Interviewer: A tyrosine sits at the end of a helix on our target, a bacterial sulfur relay protein of the TusE/DsrC/DsvC family. How does a nanobody approach it?

The target: MSESRARQVDLQLDGDGFLKTMSSWTRSMAVEVAERNGIGPLTDDHWKVIAFVRSSYQTYRTGPPVVKIARHTGLSAAQICRLFPCGVVKGAYRLAGLPRPAGCA

The starting nanobody: EVQLVESGGGLVQPGRSLTLSCAASGFSIEYAIMGWYRQAPGKQRELVAAIDDDRTRYADSVKGRFTISRDNAKNSIYLQMNSLRPEDTALYYCAAIYLSGTEFLRYWGQGTQVTVSS

Predicted structure:
């Protein structure tokens, strides 16, 4: 009923919590998803990873592995793992608004 | 200053080949996702081919006919277009997705026209 203003963000999600259309994604959506999943405040390094994951998926239609994220963001694999301890798929991909993976990661 | 300069477009007959070039400046293509897009009159811009280190992707309509490649030493990408068809007629754009600050921004060239006359 009386919920936070974050609920006014139009999260056009499918039944599994993935965004239906990547073009409608916003940074506010990523913040709300992070809050729903217990991920702490998003830092600049989080945003670099999220931005790359979005761009890579838009191009290749698959989520990038950690080694690609590291190369294009300038972060180490260790830094990326600390940013997303729940894993890149459940953390970074979801925050980037990627559709539900077809296979398991 | 980020700059992408396409060349190699022109008028060709169906079945012939053409090579497009895109020279990049202001950034290293080694750390970018590079690609070729095209837009025909009345249609949406579409991905033709993309490349980074060891990944490539091609649109289904060009797979087997077009080949994207890159030369890091010349900071350039190329599109070899074989067996050209009238439906390949379009304005072809070079694009780069490159980290600027905390965001990956997409940069576009001005485009080079490819016309395949039937």
């Amino acid at each position: 009923m009386s919920e936070s203003r974050a609920r006014q963000v139009d999260l056009q999600l499918d039944g599994d919590g993935f965004l239906k259309t990547m073009s409608s994604w916003t940074r506010s959506m990523a913040v709300e998803v992070a809050e729903r999943n217990g991920i702490g405040p998003l830092t600049d390094d989080h945003w670099k990873v999220i931005a790359f994951v979005r761009s890579s998926y838009q191009t290749y239609r698959t989520g990038p592995p950690v080694v690609k994220i590291a190369r294009h963001t300038g972060l180490s694999a260790a830094q990326i793992c600390r940013l997303f301890p729940c894993g890149v798929v459940k953390g970074a991909y979801r925050l980037a608004g990627l559709p539900r993976p077809a296979g398991c990661a | 200053e980020v700059q992408l300069v396409e060349s190699g477009g022109g008028l060709v007959q169906p079945g012939r080949s053409l090579t497009l070039s895109c020279a990049a400046s202001g950034f290293s293509i080694e750390y970018a996702i590079m690609g070729w897009y095209r837009q025909a009159p009345g249609k949406q811009r579409e991905l033709v081919a993309a490349i980074d280190d060891d990944r490539t992707r091609y649109a289904d309509s060009v797979k087997g006919r077009f080949t994207i490649s890159r030369d890091n030493a010349k900071n350039s990408i190329y599109l070899q277009m074989n067996s050209l068809r009238p439906e390949d007629t379009a304005l072809y754009y070079c694009a780069a997705i490159y980290l600027s600050g905390t965001e990956f921004l997409r940069y576009w060239g001005q485009g080079t026209q490819v016309t395949v006359s039937s």

Designer: That tyrosine, Y60, meets the binder's CDR1 and CDR2 loops. CDR2 also faces the target's positive K68 and R71, while CDR3 lies along the helix carrying K48, A51 and F52. Numbering is sequential along each chain. The structures and the effects of every mutation come from computed predictions, not measurements.

Interviewer: Briefly, what does T56I do to binding?

Designer: It is predicted to improve it, and the variant becomes the baseline, the design we build on. This CDR2 position only grazes the target's Y60, as either threonine or isoleucine. Elsewhere, the binder's E103 loses a salt bridge to target R27, so the contacts don't explain the gain.

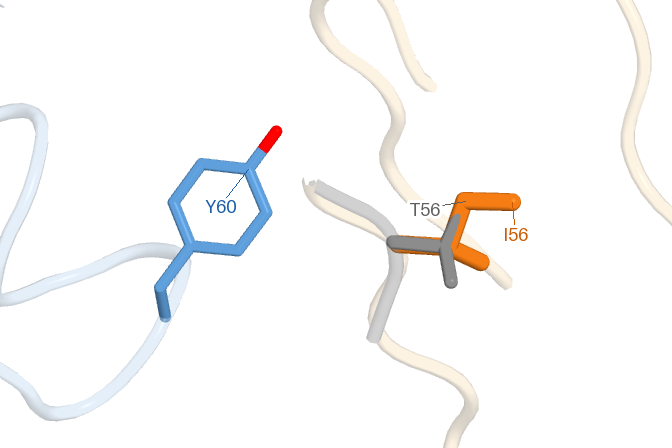
T56I beside target Y60, with the old side chain gray, the new one orange and the target blue. The close-ups each come from a single predicted structure, whose polar contacts are dashed; a bond that most other predictions lack is treated as absent in the text.

Interviewer: Does F104Q make a better binder, a worse one, or an equivalent?

Designer: A worse one, by prediction. The CDR3 phenylalanine rests against the target's A51, F52, H72 and T73. Glutamine keeps A51 and F52 and reaches S55, but gives up H72 and T73. It may put a polar amide in a partly buried spot without a good hydrogen bond in return.

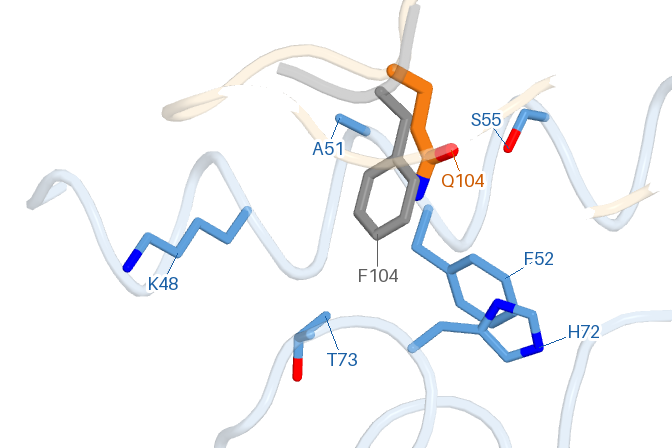
F104Q among target A51, F52, S55, H72 and T73.

Interviewer: Does T102V help, hurt, or come out neutral?

Designer: It comes out neutral in the prediction, so the baseline keeps threonine. Valine has nearly the same shape, with a methyl replacing the hydroxyl, and both lie against the target's D44 and K48. That hydroxyl seems to contribute little to CDR3.

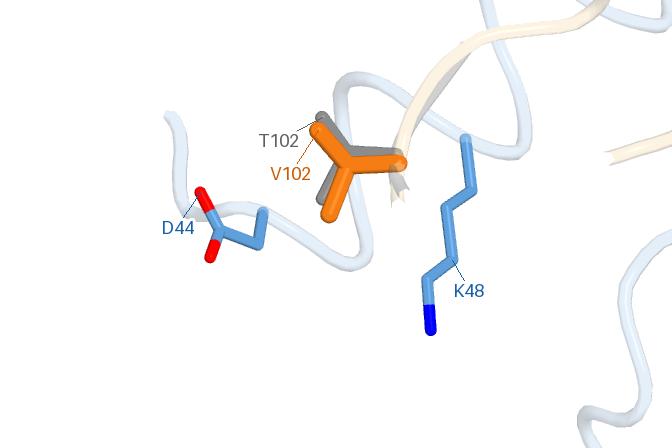
T102V beside target D44 and K48.

Interviewer: How would you classify the effect of R57E on affinity?

Designer: As strongly reducing predicted affinity. This CDR2 arginine lies against the target's Y60 and hydrogen-bonds to the backbone of T59. Glutamate might seem a better neighbor for the target's positive R61, yet the variant finds no reliable pose. Losing the long side chain and its charge probably outweighs any relief from repulsion.

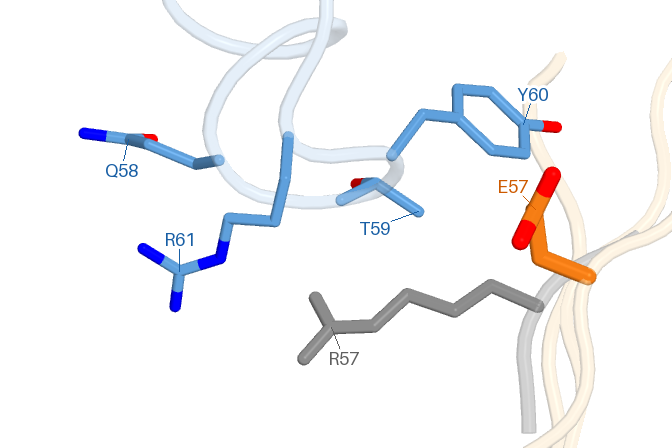
R57E with target Q58, T59, Y60 and R61.

Interviewer: Could A32V boost binding?

Designer: No, it is expected to reduce it. Both residues merely brush the target's H72, but with valine, the binder's neighboring I33 loses touch with target F52 and S56. The branched side chain may shift CDR1, and new contacts from CDR3 apparently don't compensate.

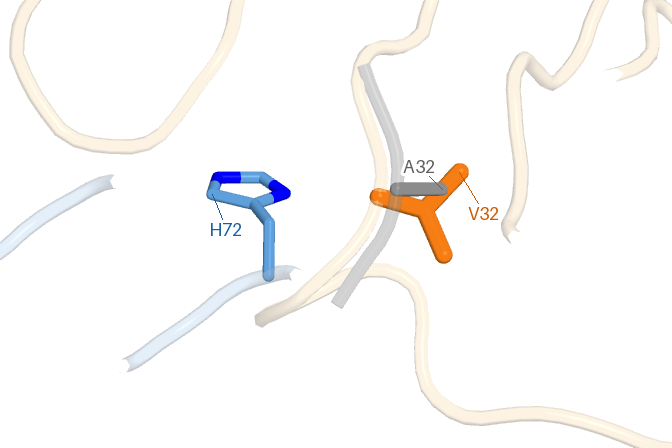
A32V near target H72.

Interviewer: In short, G101A and binding?

Designer: The prediction is that it impairs binding. This CDR3 glycine scarcely reaches the target's K48, yet with alanine the binder cannot be placed confidently. Glycine allows backbone angles that other residues resist, so the loop may need it for its shape.

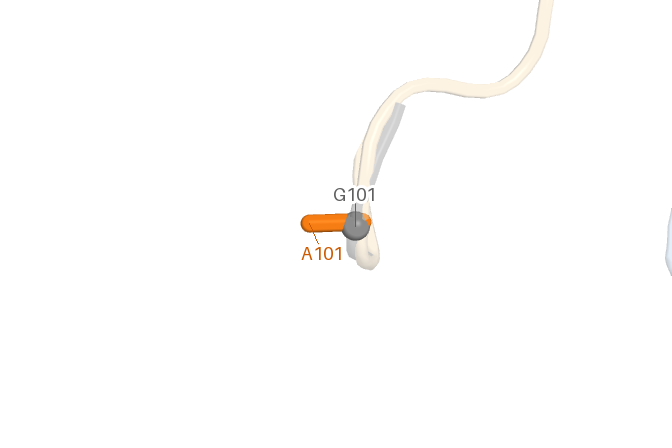
G101A in the binder.

Interviewer: Evaluate R106K: better, worse, or equivalent?

Designer: A better predicted binder, and the new baseline, carrying T56I and R106K. Neither arginine nor lysine makes a lasting target contact from this CDR3 position, and the charge is unchanged. The binder's D52 gains packing against target K68, but any link is indirect and the cause is unclear.

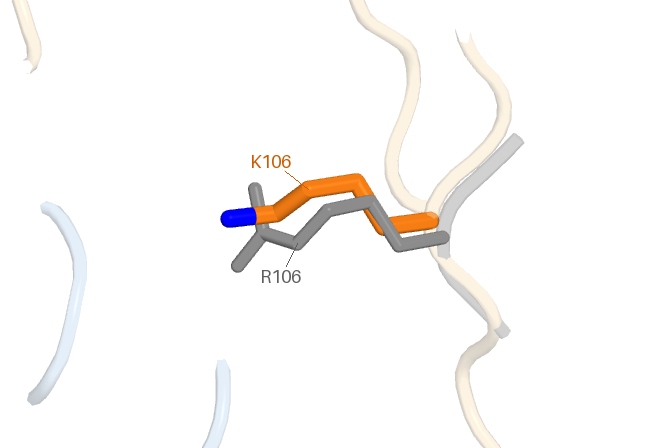
R106K in the binder.

Interviewer: How do you rate I33Y?

Designer: It hurts predicted binding badly. From CDR1, isoleucine nestles among the target's F52, S56, T59 and Y60. With tyrosine, no dependable arrangement of the complex emerges. A long aromatic side chain is probably too large for that space.

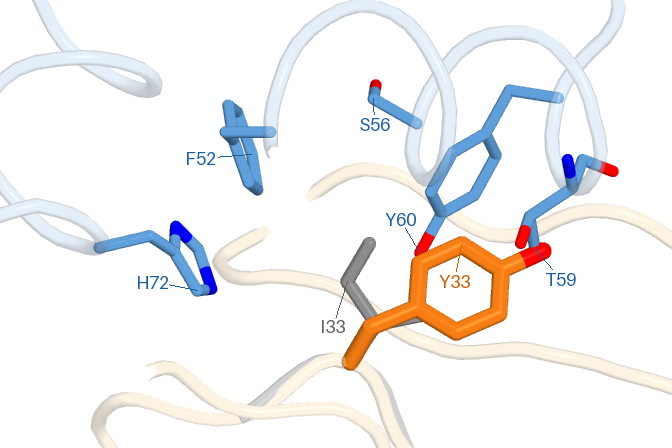
I33Y laid onto the earlier design's pose, with target F52, S56, T59, Y60 and H72.

Interviewer: Is I33L affinity-enhancing, affinity-reducing, or neutral?

Designer: Affinity-reducing, as modelled. Leucine keeps the target's F52 and S56 and adds S55, but lets go of T59 and Y60. The binder's D52 and R55 also lose backbone hydrogen bonds. Since leucine and isoleucine are the same size, the position of the branch seems to matter.

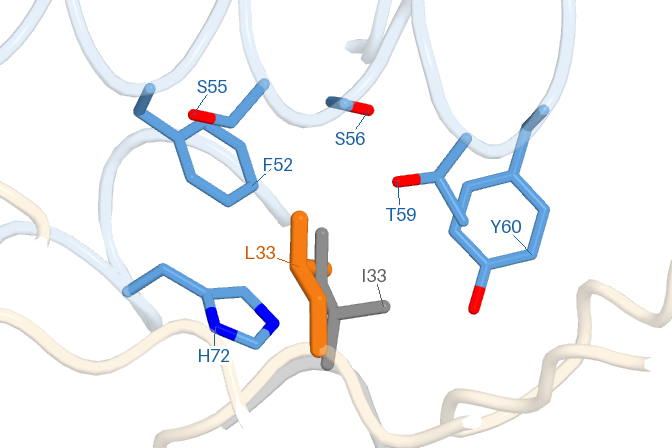
I33L among target F52, S55, S56, T59 and Y60.

Interviewer: Could T102V together with F104S strengthen binding?

Designer: Yes, the pair is predicted to strengthen it, and both join the baseline. Valine keeps the target's D44 and K48 and adds W47. Serine gives up the ring's contacts with F52, H72 and T73, stays against A51, and hydrogen-bonds to S55. Meanwhile, the binder's L99 settles against target F52.

A small hydroxyl may suit this spot, making a bond that glutamine doesn't. T102V alone is neutral on an earlier baseline, but F104S has no variant of its own, so the credit goes to the pair.

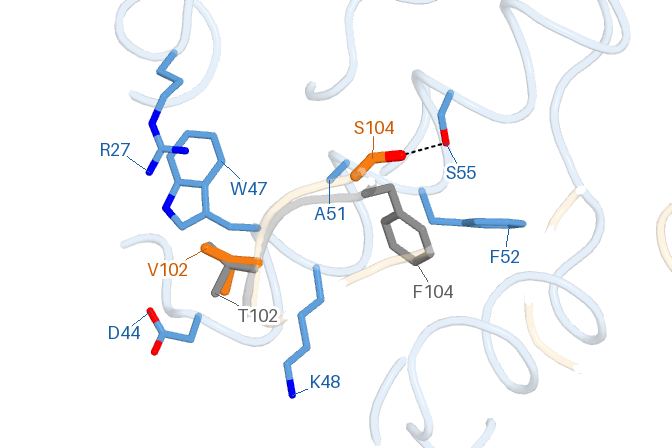
T102V and F104S with target D44, W47, K48, A51, F52 and S55.

Interviewer: What does A32R do to binding?

Designer: It severely impairs predicted binding. Arginine, like alanine, hardly meets the target's H72. Elsewhere, the binder's D52 stops packing against target K68, and its L99 leaves K48, though its D53 gains a salt bridge to R71. Together with the valine result, this suggests that bulk here unsettles the surrounding loops.

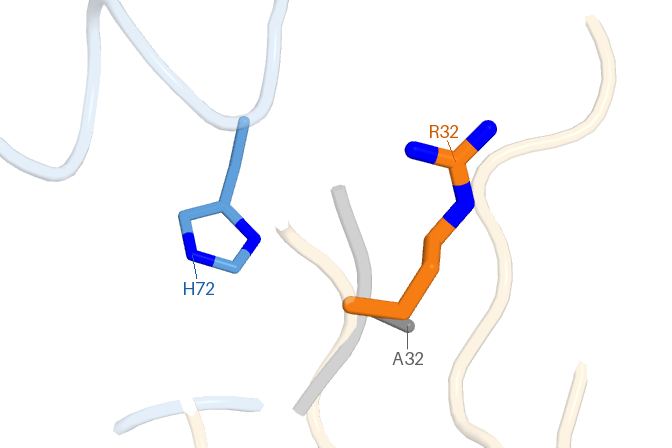
A32R near target H72.

Interviewer: Is Y31D a better binder, a worse one, or equivalent?

Designer: About equivalent in the prediction, so it isn't kept. The CDR1 tyrosine leans on the target's R71, whereas aspartate forms a salt bridge with it, and both make a backbone hydrogen bond to H72. The binder's E30 loses its own bridge to R71, and its D53 loses one to K68, so gains and losses may cancel.

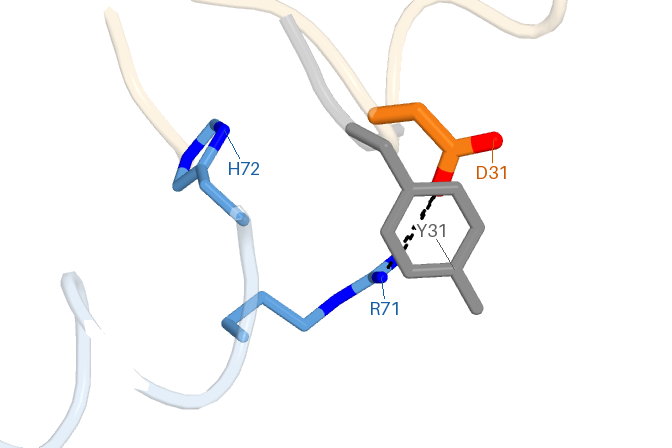
Y31D beside target R71 and H72.

Interviewer: Rate Y31R with R55Q: helpful, harmful, or neutral?

Designer: Harmful to computed binding. Arginine at 31 keeps the backbone bond to the target's H72 but loses the packing on R71, itself positive. In CDR2, glutamine at 55 stays on target Y60 and hydrogen-bonds to K68, but drops the bond to S56. Either mutation could be responsible.

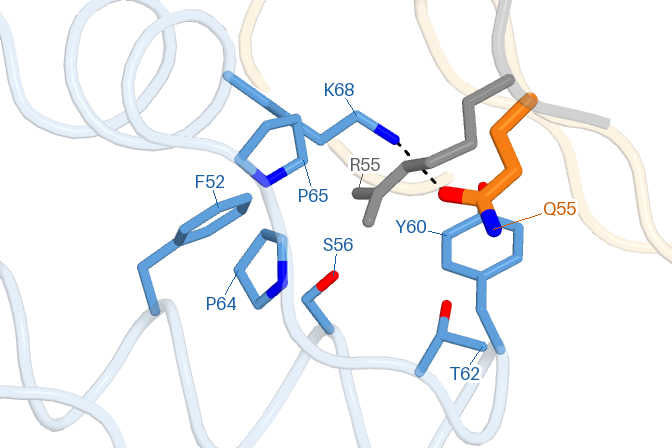
R55Q with target S56, Y60, K68 and their neighbors.

Interviewer: How would you classify Y31D with R57K?

Designer: As neutral for predicted affinity, and the baseline stands. Aspartate keeps the backbone bond to the target's H72, without a bridge to R71. Lysine still lies against target Y60, though the hydrogen bond to T59 goes. Since Y31D alone is neutral too, lysine appears tolerated and that bond looks dispensable.

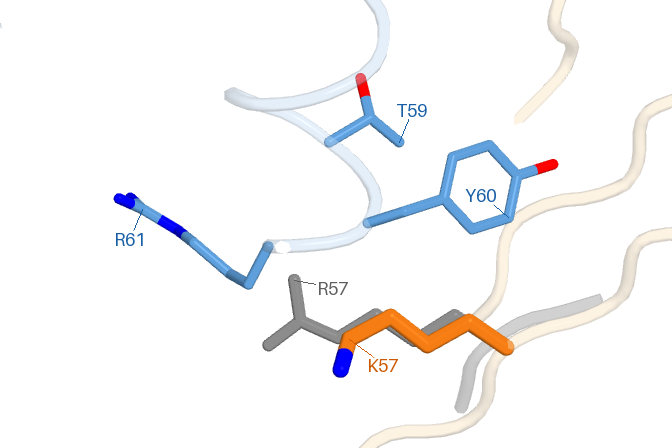
R57K beside target T59, Y60 and R61.

Interviewer: Could Y31D with R55I boost binding?

Designer: No, it is expected to weaken it. Aspartate again holds the target's H72 through the backbone. Isoleucine keeps Y60 but loses arginine's hydrogen bond to S56 and its packing against K68. With Y31D neutral alone, R55I is the likely cause, perhaps because a shorter, nonpolar side chain cannot replace those contacts.

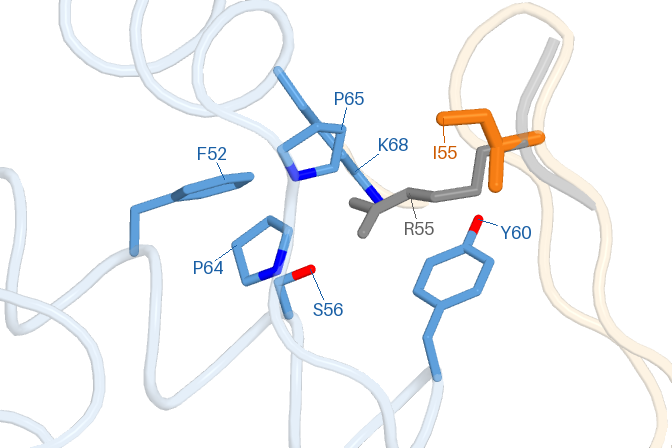
R55I with target F52, S56, Y60 and K68.

Interviewer: Briefly, R57L with I97H?

Designer: They sharply impair modelled binding. Leucine stays against the target's Y60 but loses the bond to T59. In CDR3, histidine presses on target S55, where isoleucine only skims S55 and T59, and the binder's L99 comes away from K48 and F52. Lysine also lacks the T59 bond, so lost charge at 57 or crowding at 97 seems a likelier cause, but the two cannot be separated.

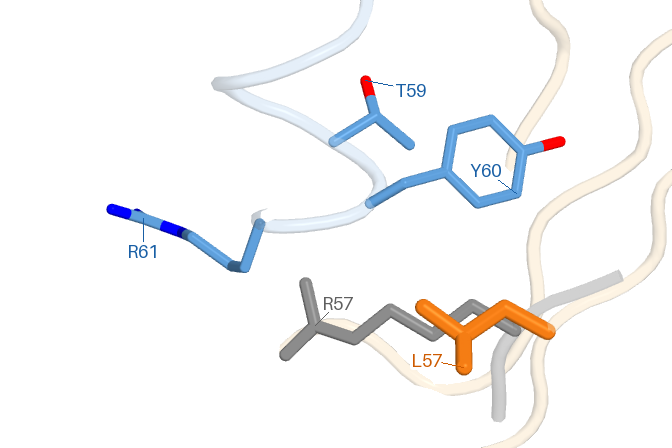
R57L beside target T59, Y60 and R61.

Interviewer: Evaluate Y31H with L99D: better, worse, or equivalent?

Designer: A far worse predicted binder, with no trustworthy pose. In the baseline, Y31 meets the target's R71 and H72, while L99 sits among K48, A51, F52 and T73. Burying a charged aspartate against that largely nonpolar surface is plausibly costly, although the histidine may contribute too.

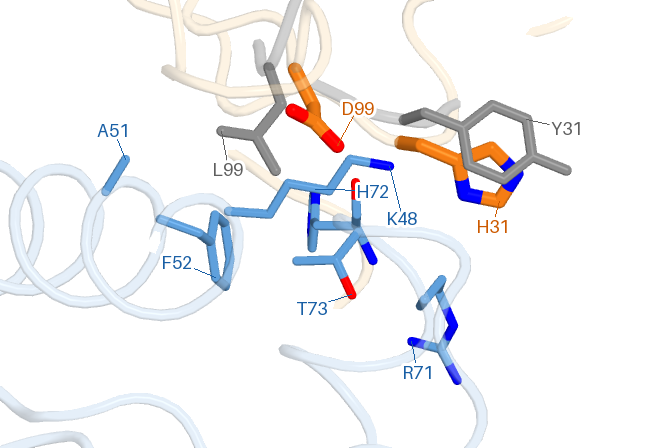
L99D and Y31H with target K48, A51, F52, R71, H72 and T73.

Interviewer: Which design comes out best overall?

Designer: The baseline carrying T56I, T102V, F104S and R106K. It is predicted to bind far better than the starting nanobody, with moderate confidence in the modelled interface.

Its sequence: EVQLVESGGGLVQPGRSLTLSCAASGFSIEYAIMGWYRQAPGKQRELVAAIDDDRIRYADSVKGRFTISRDNAKNSIYLQMNSLRPEDTALYYCAAIYLSGVESLKYWGQGTQVTVSS

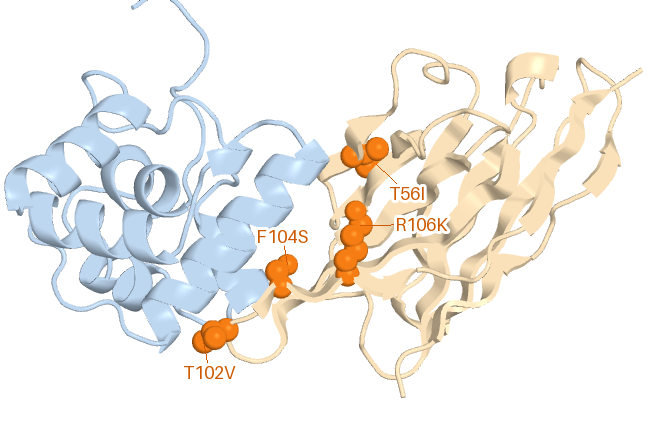
The final complex, with the target pale blue, the binder pale orange and the side chains that differ from the start as orange spheres.

Interviewer: So what does this target want from a binder?

Designer: The predictions favor surrounding the target's Y60 with isoleucine at binder position 33, arginine at 55, which also reaches target S56, and a long, positive arginine or lysine at 57. Acidic residues meet the basic patch, with the binder's D53 and D54 pairing with K68 and its E30 with R71, though no variant changes them. Position 31 accepts tyrosine or aspartate.

In CDR3, they favor leucine at 99 against the target's A51 and F52, and valine at 102 near W47 combined with serine at 104 bonding to S55. The binder's I56 and K106 are favored too, for reasons the contacts don't reveal.

They argue against enlarging the binder's A32 or G101, reshaping I33, or placing isoleucine at 55, glutamate at 57 or glutamine at 104. Histidine at 97 and aspartate at 99 also look risky, although that evidence comes only from paired mutations.